Designing an antibody against a Dermabacter WXG100 protein

The surface this antibody covers is helical, with acidic and polar side chains, small hydrophobic patches, an arginine and a histidine. It belongs to a WXG100 family type VII secretion target from Dermabacter. All structures here, and all verdicts on whether binding rises, falls or holds, are computed rather than measured.

Target: MMKGMDPGSVETMAGELESLAVSLRDTGSNAVNMVQSLEWAGEDRENFLAQLGTLAHAGDDNAARLGLLAENARGQVAEQRAASSAG

Starting antibody variable domains: VH: QVQLVQSGAEVKKPGASVKVSCKASGYTFRVYFMHWVRQAPGQGLEWMGNIFPSSGNTNYAEKFKNRVTMTRDTSISTAYMELSRLRSDDTAVYYCARLYASFRFDYWGQGTLVTVSS VL: DIVMTQSPLSLPVTPGEPASISCRSSQNLLDSNGNTYIEWYLQKPGQSPQLLIYKLSNRASGVPDRFSGSGSGTDFTLKISRVEAEDVGVYYCFQDLYVLYTFGQGTKVEIK

Predicted starting complex, target first:
Amino acid sequence: MMKGMDPGSVETMAGELESLAVSLRDTGSNAVNMVQSLEWAGEDRENFLAQLGTLAHAGDDNAARLGLLAENARGQVAEQRAASSAG
Amino acid sequence: QVQLVQSGAEVKKPGASVKVSCKASGYTFRVYFMHWVRQAPGQGLEWMGNIFPSSGNTNYAEKFKNRVTMTRDTSISTAYMELSRLRSDDTAVYYCARLYASFRFDYWGQGTLVTVSS
Amino acid sequence: DIVMTQSPLSLPVTPGEPASISCRSSQNLLDSNGNTYIEWYLQKPGQSPQLLIYKLSNRASGVPDRFSGSGSGTDFTLKISRVEAEDVGVYYCFQDLYVLYTFGQGTKVEIK
């Protein structure tokens, strides 16, 4: 439960966390697109794509963590609002 | 509960196009990659490409990039895969799959059979 | 393209006995951080694929501990310590380090 925070501020923070998660994943996808648009072949290209793969995995993992934090924060606000309406 | 529910089976003639839909529920659709994988009868799995729903950005396997278009409508949490200039060897079950993290495809749609015949 | 080669392609098994499936990649799947990006999927008859193992040796949620993944570099193995009737289906290895992804051909496991 996010005690001491205004529900509106928590919802704003959750949205910002999701925006960061989006940025992490989209950056990786954009980088792959840029490499695919080049006339480039051979072992050096494969090595570069593997390095992008490493970064994409890290970005996806961190984005998943940010998404989970946003989901948890919103869930606690919904529980608080339901309890207040019943009271 | 994450669910991916795909559109129904389709029968097409060679030269036509098909558009398969994948409706997602139970998670924030726009923040996870959606991938498409197909499987011809009696054959293995073949990766076709992906889309990032927030931006619409796509990456396609070389084999398909001149014939496939992947799109989405975030307002209804739905991804689409359209394959054009169909041939008989495009007969396959087409799956959507969600990428969670570190390329774990943790949820798959039920599959959509597309049959291409004269 | 990164080619993933499985063997055997067909594996008849006796319940209660171990089974082993090999997968070989055309390029090293170990990244600079020490992670090895190979996954294993099982497709049971009439079902969509399901994840068994990710990043070489990590079992996905709900996957029994009779399944294990191992290997290094370009050579990988999925082991089933004691095969059960519910383990029948087609097993696929999958590489996801080189960002144009590929599956192995599949290994069909069935009860003799």
């Amino acid at each position: 439960m996010m005690k001491g925070m205004d529900p509106g501020s928590v919802e704003t923070m959750a949205g910002e966390l999701e925006s960061l998660a989006v940025s992490l994943r989209d950056t990786g996808s954009n980088a792959v697109n840029m490499v695919q648009s080049l006339e480039w072949a051979g072992e050096d290209r494969e090595n570069f794509l593997a390095q992008l793969g490493t970064l994409a995995h890290a970005g996806d993992d961190n984005a998943a963590r940010l998404g989970l934090l946003a989901e948890n924060a919103r869930g606690q606000v919904a529980e608080q609002r339901a309890a207040s309406s019943a009271g | 509960q994450v669910q991916l529910v795909q559109s129904g089976a389709e029968v097409k003639k060679p030269g036509a196009s098909v558009k398969v839909s994948c409706k997602a529920s139970g998670y924030t659709f726009r923040v996870y990659f959606m991938h498409w994988v197909r499987q011809a009868p009696g054959q293995g799995l073949e990766w076709m490409g992906n889309i990032f729903p927030s931006s619409g950005n796509t990456n396609y396997a070389e084999k398909f990039k001149n014939r496939v278009t992947m799109t989405r409508d975030t307002s209804i949490s739905t991804a689409y895969m359209e394959l054009s200039r169909l041939r008989s060897d495009d007969t396959a079950v087409y799956y959507c799959a969600r990428l969670y993290a570190s390329f774990r495809f943790d949820y798959w749609g039920q599959g959509t059979l597309v049959t291409v015949s004269s | 393209d990164i080619v993933m080669t499985q063997s055997p392609l067909s594996l008849p098994v006796t319940p209660g006995e171990p089974a082993s499936i090999s997968c070989r990649s055309s390029q090293n799947l170990l990244d600079s951080n020490g992670n090895t990006y190979i996954e294993w999927y099982l497709q049971k008859p009439g079902q969509s694929p399901q994840l068994l193992i990710y990043k070489l040796s990590n079992r996905a949620s709900g996957v029994p501990d009779r399944f294990s993944g191992s290997g290094s570099g370009t050579d990988f193995t999925l082991k089933i310590s004691r095969v059960e009737a519910e383990d029948v289906g087609v097993y696929y290895c999958f590489q996801d380090l080189y960002v144009l992804y590929t599956f192995g051909q599949g290994t069909k496991v069935e009860i003799k």

Numbering runs sequentially along each chain, without an antibody scheme. Binder residues are marked heavy-chain or light-chain; unmarked residues are the target's. Each trial is built on, and compared with, the best design so far.

We begin with heavy-chain F52Y/Y100T and light-chain L100M. The phenylalanine rests on Val22, Arg25 and Asp26, the tyrosine meets Ala64 and hydrogen-bonds through its backbone to Arg25, and the leucine touches Gln36. Might you tell me whether these mutations make a weaker binder?

Prediction: Yes, a far weaker binder. The antibody cannot be placed reliably on the target, so no contacts explain the loss. We keep the starting design.

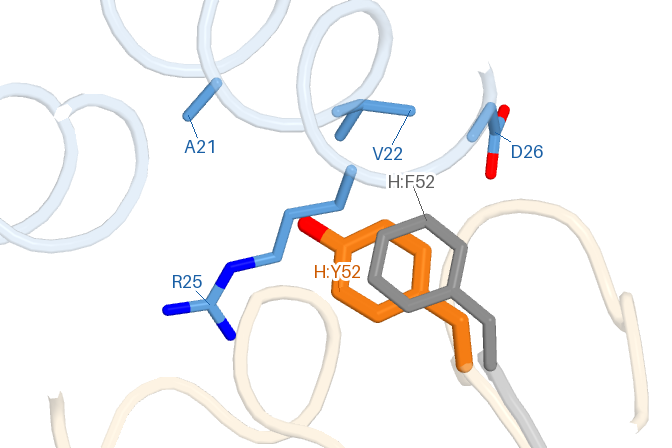
Heavy-chain F52Y beside target Ala21, Val22, Arg25 and Asp26, with the old side chain gray, the new orange and the target's residues blue. Here and below, any dashes link polar atoms that lie close in one sampled model; the text follows the consensus of the predictions, so the two can differ.

Next come heavy-chain S55N/F103Y and light-chain D96T. The serine hydrogen-bonds to Asp26, while the phenylalanine ring and the aspartate backbone engage His57. Would this variant bind less well?

Prediction: No, it would bind better, and all three mutations carry forward. The asparagine hydrogen-bonds to Asp26, Ser29 and Asn30, the tyrosine grazes Asp61, and the threonine keeps the backbone bond. The longer amide, both donor and acceptor, plausibly suits this polar patch, though its effect is not isolated.

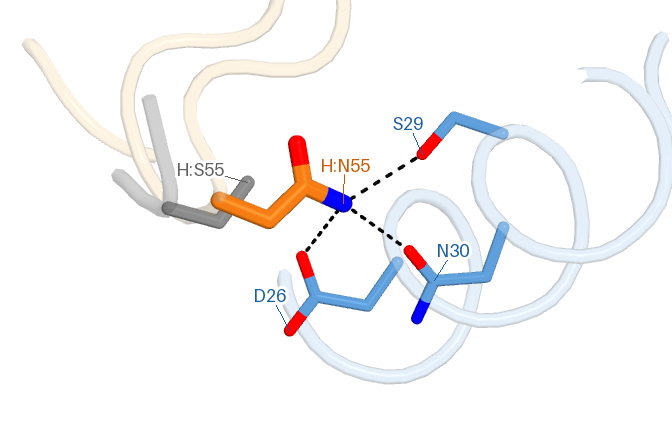
Heavy-chain S55N with target Asp26, Ser29 and Asn30.

Take heavy-chain F33D/Y100F and light-chain V99L. The phenylalanine lies against Arg25, the tyrosine engages Arg25 and Ala64, and the valine meets Val32. Do these mutations improve recognition?

Prediction: No, recognition worsens. The new phenylalanine adds Leu68, but the aspartate only brushes Arg25 and the leucine finds no lasting partner. Packing on Val22 also recedes, so lost hydrophobic contact may outweigh the gain.

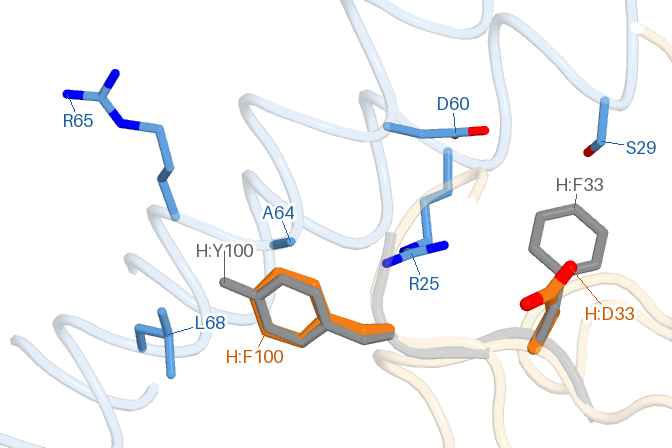
Heavy-chain F33D/Y100F near target Arg25, Ala64 and Leu68.

Now consider heavy-chain A101G and light-chain I38L/L97T. The alanine presses on Asp61, the isoleucine has no stable target contact, and the leucine backbone bonds to His57. Can you tell me whether binding weakens?

Prediction: Not weaker; stronger, in fact, and this becomes the best design so far. The glycine lightly touches Arg25, Asp60, Asp61 and Ala64, the new leucine remains out of contact, and the threonine skims His57. Removing a methyl group may help the third heavy-chain loop settle, although the light-chain mutations could also contribute.

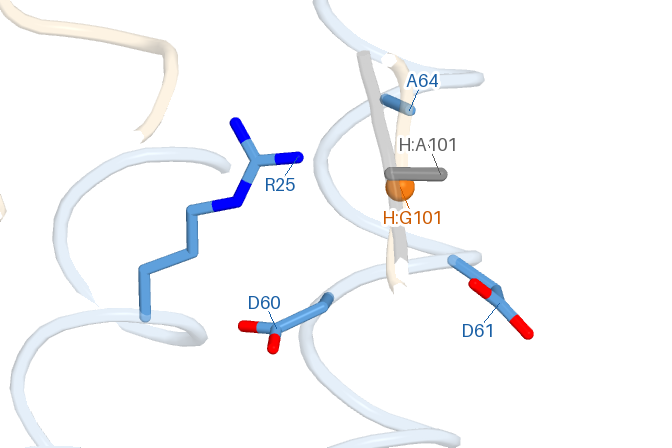
Heavy-chain A101G among target Arg25, Asp60, Asp61 and Ala64.

Heavy-chain R30S/Y103M and light-chain Y37E replace residues lying against Val22, Asp61 and His57, respectively. Would the variant bind less well?

Prediction: Yes, much less well. The serine hardly reaches Val22, the methionine moves to Ala64, and the glutamate hydrogen-bonds to His57. The third heavy-chain loop loses backbone bonds to Arg25 and Asp61, which may be the greater cost.

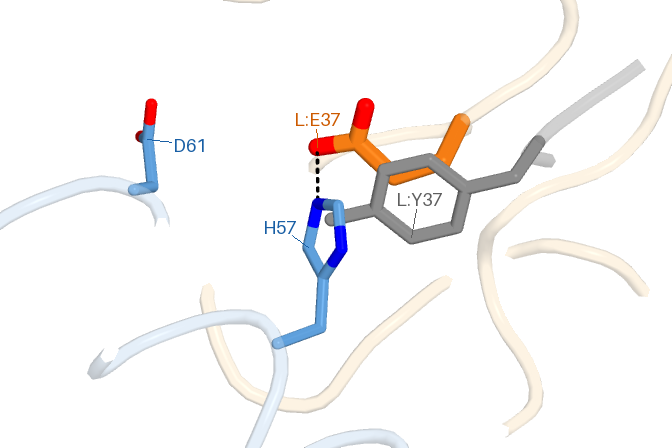
Light-chain Y37E with target His57 and Asp61.

In heavy-chain F33Y/F52L with light-chain N33V, both original rings touch Arg25, the second also covers Val22 and Asp26, and the asparagine meets Thr54. Does recognition improve?

Prediction: No; recognition is essentially unaffected, and the mutations are not kept. The tyrosine makes only glancing contacts, while the leucine retains Arg25 and the valine Thr54, perhaps preserving enough packing.

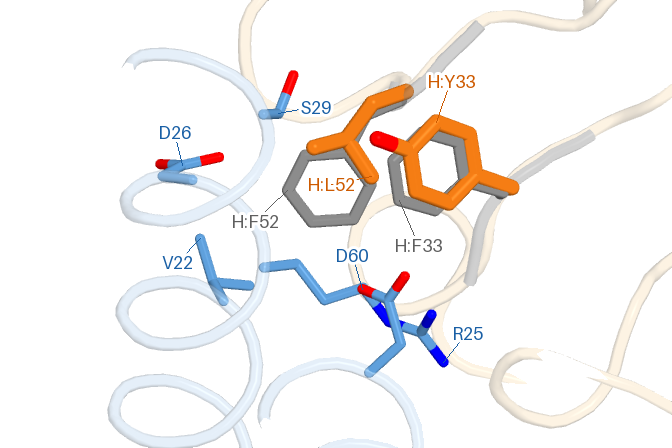
Heavy-chain F33Y/F52L near target Val22, Arg25, Asp26 and Ser29.

Consider heavy-chain L99Q and light-chain Y37S/T97Q. The leucine grazes Arg25, the tyrosine leans on His57, and the threonine brushes that histidine. Might this be a weaker binder?

Prediction: Yes, a much weaker one. All the new residues touch the target only faintly. Serine cannot cover His57 as a ring does, a likely part of the loss.

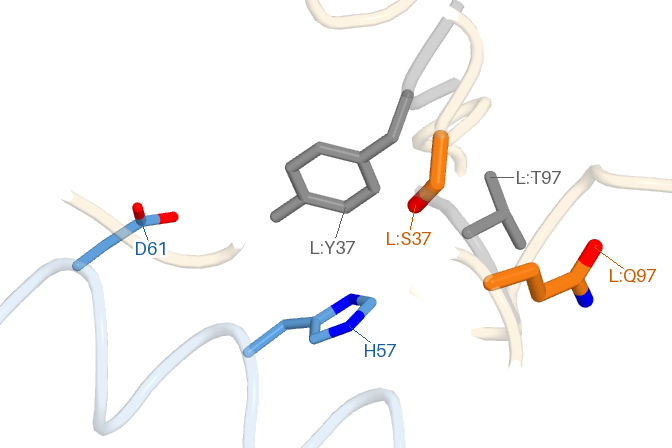
Light-chain Y37S/T97Q beside target His57 and Asp61.

Heavy-chain R30S/Y32T/G101D changes an arginine resting on Val22, plus a tyrosine and a glycine that both skim Arg25 and Ala64. Would it bind less well than the best design so far?

Prediction: Yes, far less well. The aspartate forms a salt bridge with Arg25, but heavy-chain Tyr100 loses its hold on Arg25 and Ala64. An attractive charge pair may not repay a disturbed loop.

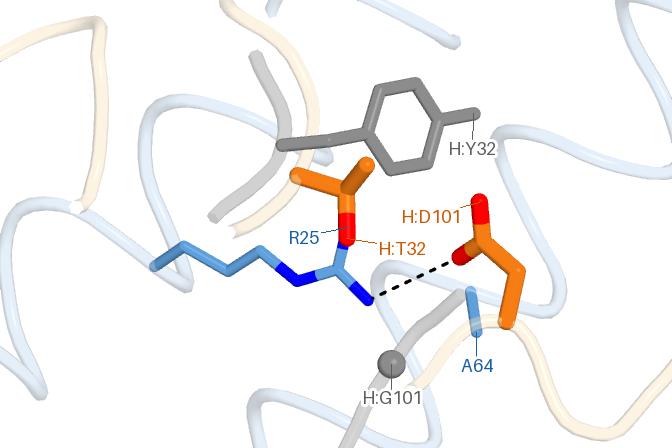
Heavy-chain Y32T/G101D near target Arg25 and Ala64, with the old binder laid onto the new pose.

With heavy-chain F33R/N59V/Y100T, we replace a ring on Arg25, an asparagine grazing Val32 and Gln36, and the tyrosine engaging Arg25 and Ala64. Does this confer improved recognition?

Prediction: No, recognition worsens sharply. The arginine pairs with Asp26 and the valine meets Ser29 and Val32, but the threonine loses contact and the antibody shifts. The tyrosine's bulk may help position its loop.

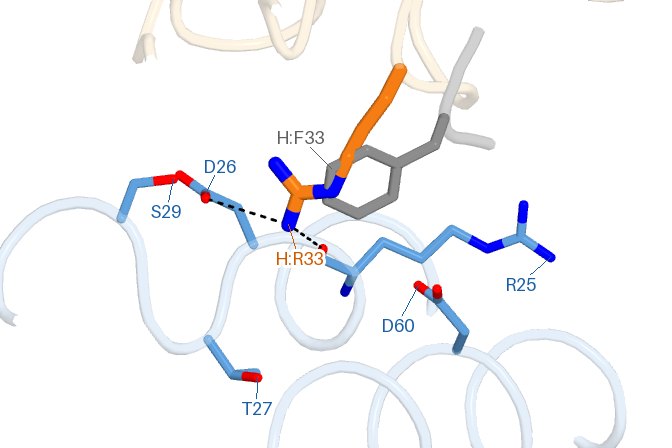
Heavy-chain F33R with target Arg25, Asp26 and Ser29.

Next are heavy-chain F33Y/N57R and light-chain S32D. The phenylalanine contacts Arg25, the asparagine bonds to Ser29 and Asn30 while nestling against Ser29 and Asn33, and the serine brushes Thr54. Would you say binding weakens?

Prediction: Yes, this is a weaker binder. The tyrosine keeps Arg25 and the aspartate settles on Thr54. The arginine preserves the hydrogen bonds without the packing, suggesting that a compact amide fits better.

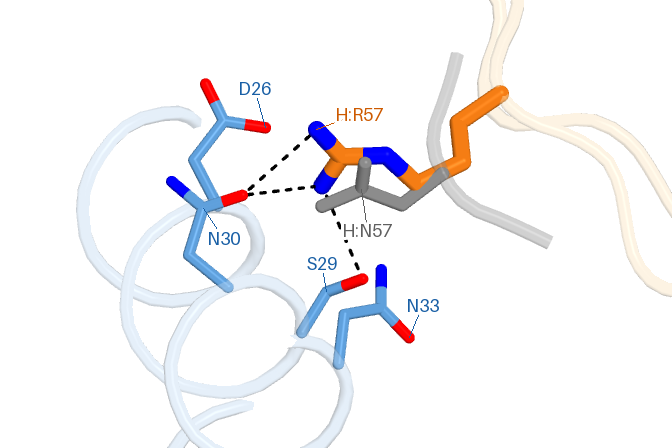
Heavy-chain N57R beside target Ser29, Asn30 and Asn33.

Heavy-chain T28F/F33Y and light-chain D31H replace a threonine hydrogen-bonded to Glu18, the ring on Arg25 and an aspartate against Thr54. Would this variant bind less well?

Prediction: Yes, much less well. Yet the new phenylalanine spans Glu18, Ala70, Glu71 and Arg74, the tyrosine bonds to Ser29, and the histidine adds His57. Some packing on Val22, Ser29 and Ala50 disappears, but the contacts do not readily explain so large a drop.

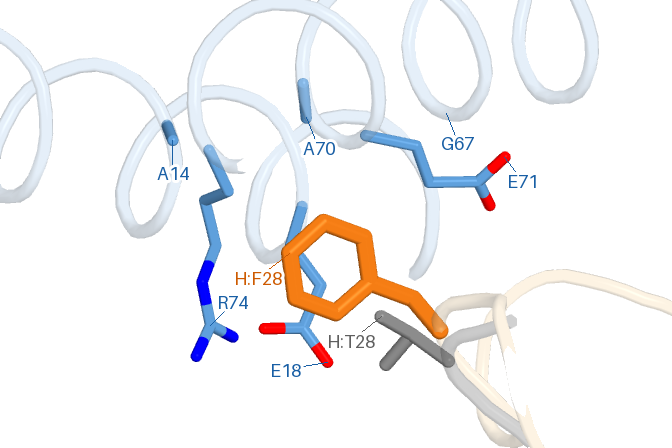
Heavy-chain T28F among target Glu18, Ala70, Glu71 and Arg74.

Turn to heavy-chain R30E/N55T/G101S. The arginine meets Val22, the asparagine bonds to Asp26 and Ser29, and the glycine sits lightly by Arg25, Asp60, Asp61 and Ala64. Does recognition improve?

Prediction: No, it worsens greatly. The glutamate has no stable partner, the threonine holds only Asp26, and the serine grazes Asp60. The antibody shifts and loses contacts with Glu18, possibly repelled through the added negative charge.

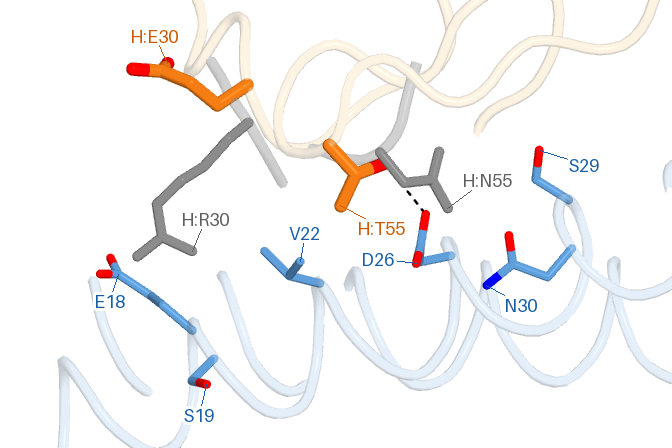
Heavy-chain R30E/N55T near target Glu18, Val22, Asp26 and Ser29.

Now take heavy-chain F33E/L99N and light-chain L100P. The phenylalanine lies against Arg25, and the leucines just reach Arg25 and Gln36, respectively. Might you tell me whether this makes a weaker binder?

Prediction: Not weaker; stronger, in fact, and all three mutations carry forward. The glutamate sits near the like-charged Asp60, the asparagine brushes Asp60, and the proline makes no lasting contact, none of which explains the gain. The benefit may be indirect, as heavy-chain Arg30 gains a hydrogen bond to Ser19 and heavy-chain Tyr32 settles against Arg25.

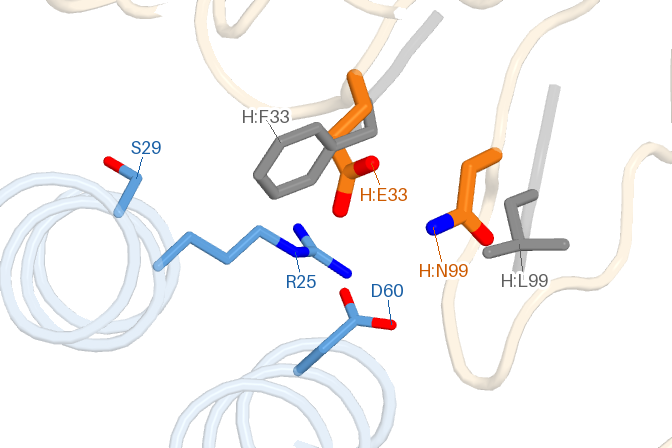
Heavy-chain F33E/L99N with target Arg25, Ser29 and Asp60.

Consider heavy-chain F52L and light-chain Y37L/Y101L. The phenylalanine covers Arg25 and Ser29, both tyrosines contact His57, and the first also bonds to Asp61. Would the variant bind less well?

Prediction: Yes, far less well. The heavy-chain leucine keeps Arg25, but the light-chain leucines all but abandon His57. Since heavy-chain F52L is tolerated in an earlier combination, the missing tyrosines are the likelier cause.

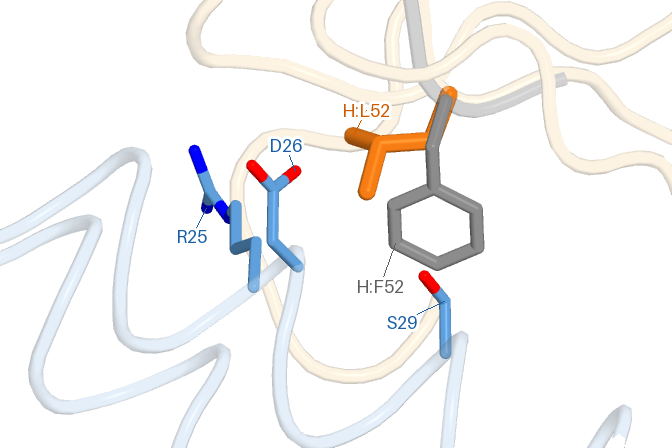
Heavy-chain F52L beside target Arg25, Asp26 and Ser29.

Heavy-chain E33N/Y103K and light-chain Y98R replace the glutamate near Asp60 and tyrosines resting on His57 and Ala50. Do they confer improved recognition?

Prediction: No, recognition worsens greatly. The lysine keeps His57 and adds a backbone bond to Asp60, but the asparagine and arginine scarcely touch the target. Heavy-chain Asn55 loses its bonds to Ser29 and Asn30, which may outweigh any relief of charge repulsion.

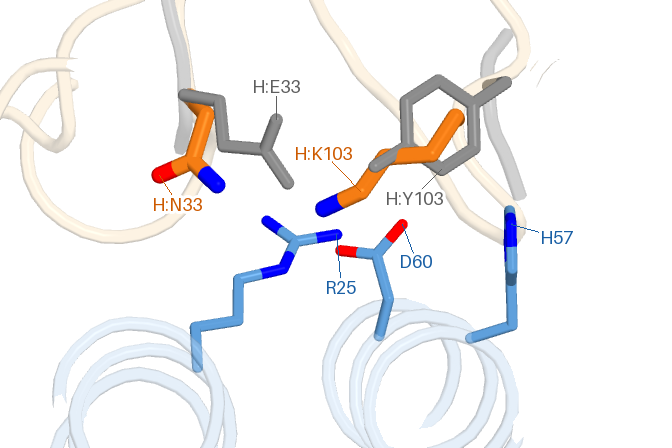
Heavy-chain E33N/Y103K near target Arg25, His57 and Asp60.

In heavy-chain F52I/Y103S with light-chain T96A, the original phenylalanine meets Arg25 and Ser29, while the tyrosine ring and threonine backbone engage His57. Can you tell me whether binding weakens?

Prediction: Yes, by a wide margin. The alanine keeps the backbone bond, but the isoleucine only skims its patch and the serine loses contact. Loss of broad aromatic surfaces is a reasonable explanation.

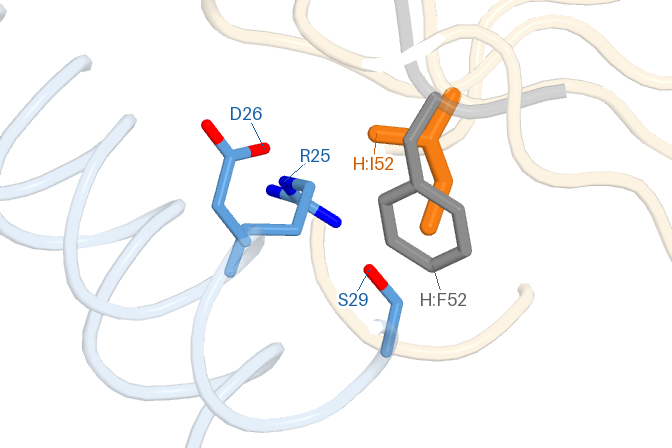
Heavy-chain F52I with target Arg25, Asp26 and Ser29.

Take heavy-chain N55V/N99Y and light-chain T96V. The first asparagine bonds to Asp26, Ser29 and Asn30, the second grazes Asp60, and the threonine backbone bonds to His57. Would this variant bind less well?

Prediction: Yes, much less well. The backbone bond survives and the tyrosine brushes His57 and Asp60. The heavy-chain valine rests on Asp26, but its side chain cannot hydrogen-bond, probably contributing to the loss.

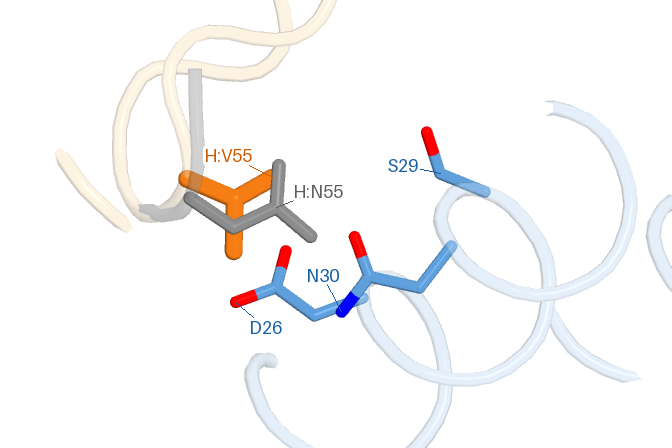
Heavy-chain N55V beside target Asp26, Ser29 and Asn30.

The best design overall carries heavy-chain F33E/S55N/L99N/A101G/F103Y and light-chain I38L/D96T/L97T/L100P, and is predicted to bind far better than the start.

Final design: VH: QVQLVQSGAEVKKPGASVKVSCKASGYTFRVYEMHWVRQAPGQGLEWMGNIFPSNGNTNYAEKFKNRVTMTRDTSISTAYMELSRLRSDDTAVYYCARNYGSYRFDYWGQGTLVTVSS VL: DIVMTQSPLSLPVTPGEPASISCRSSQNLLDSNGNTYLEWYLQKPGQSPQLLIYKLSNRASGVPDRFSGSGSGTDFTLKISRVEAEDVGVYYCFQTTYVPYTFGQGTKVEIK

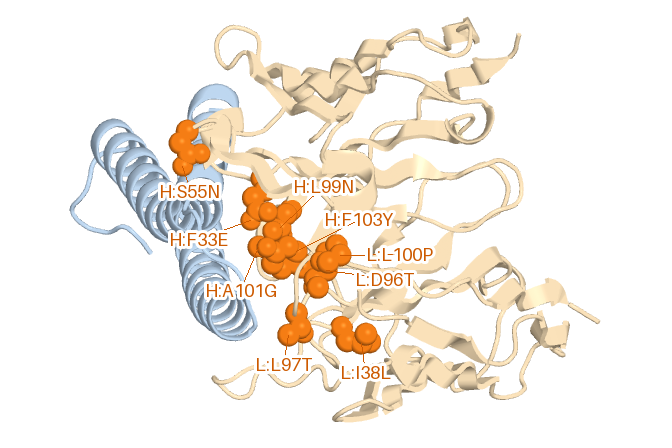
The final complex, with the target pale blue, the binder pale orange and side chains differing from the start as orange spheres.

What, then, does this target want? Because mutations come in groups, preferences at single positions are inferences. Against Asp26, Ser29 and Asn30, the predictions favor compact amides, heavy-chain Asn55 and Asn57. Around His57 they favor aromatic rings: heavy-chain Tyr103, light-chain Tyr101 and light-chain Tyr37, which also hydrogen-bonds to Asp61. At Arg25 they favor packing from heavy-chain Phe52 and a backbone bond from heavy-chain Tyr100, with a glycine following it in the loop. At the edges, heavy-chain Thr28 and Arg30 supply hydrogen bonds to target Glu18 and Ser19.

The predictions disfavor trading those tyrosines for small or charged residues, replacing the amides, or enlarging heavy-chain Gly101. They also discourage judging by one contact: variants with new salt bridges can fare much worse, while the favored design tolerates heavy-chain Glu33 beside target Asp60.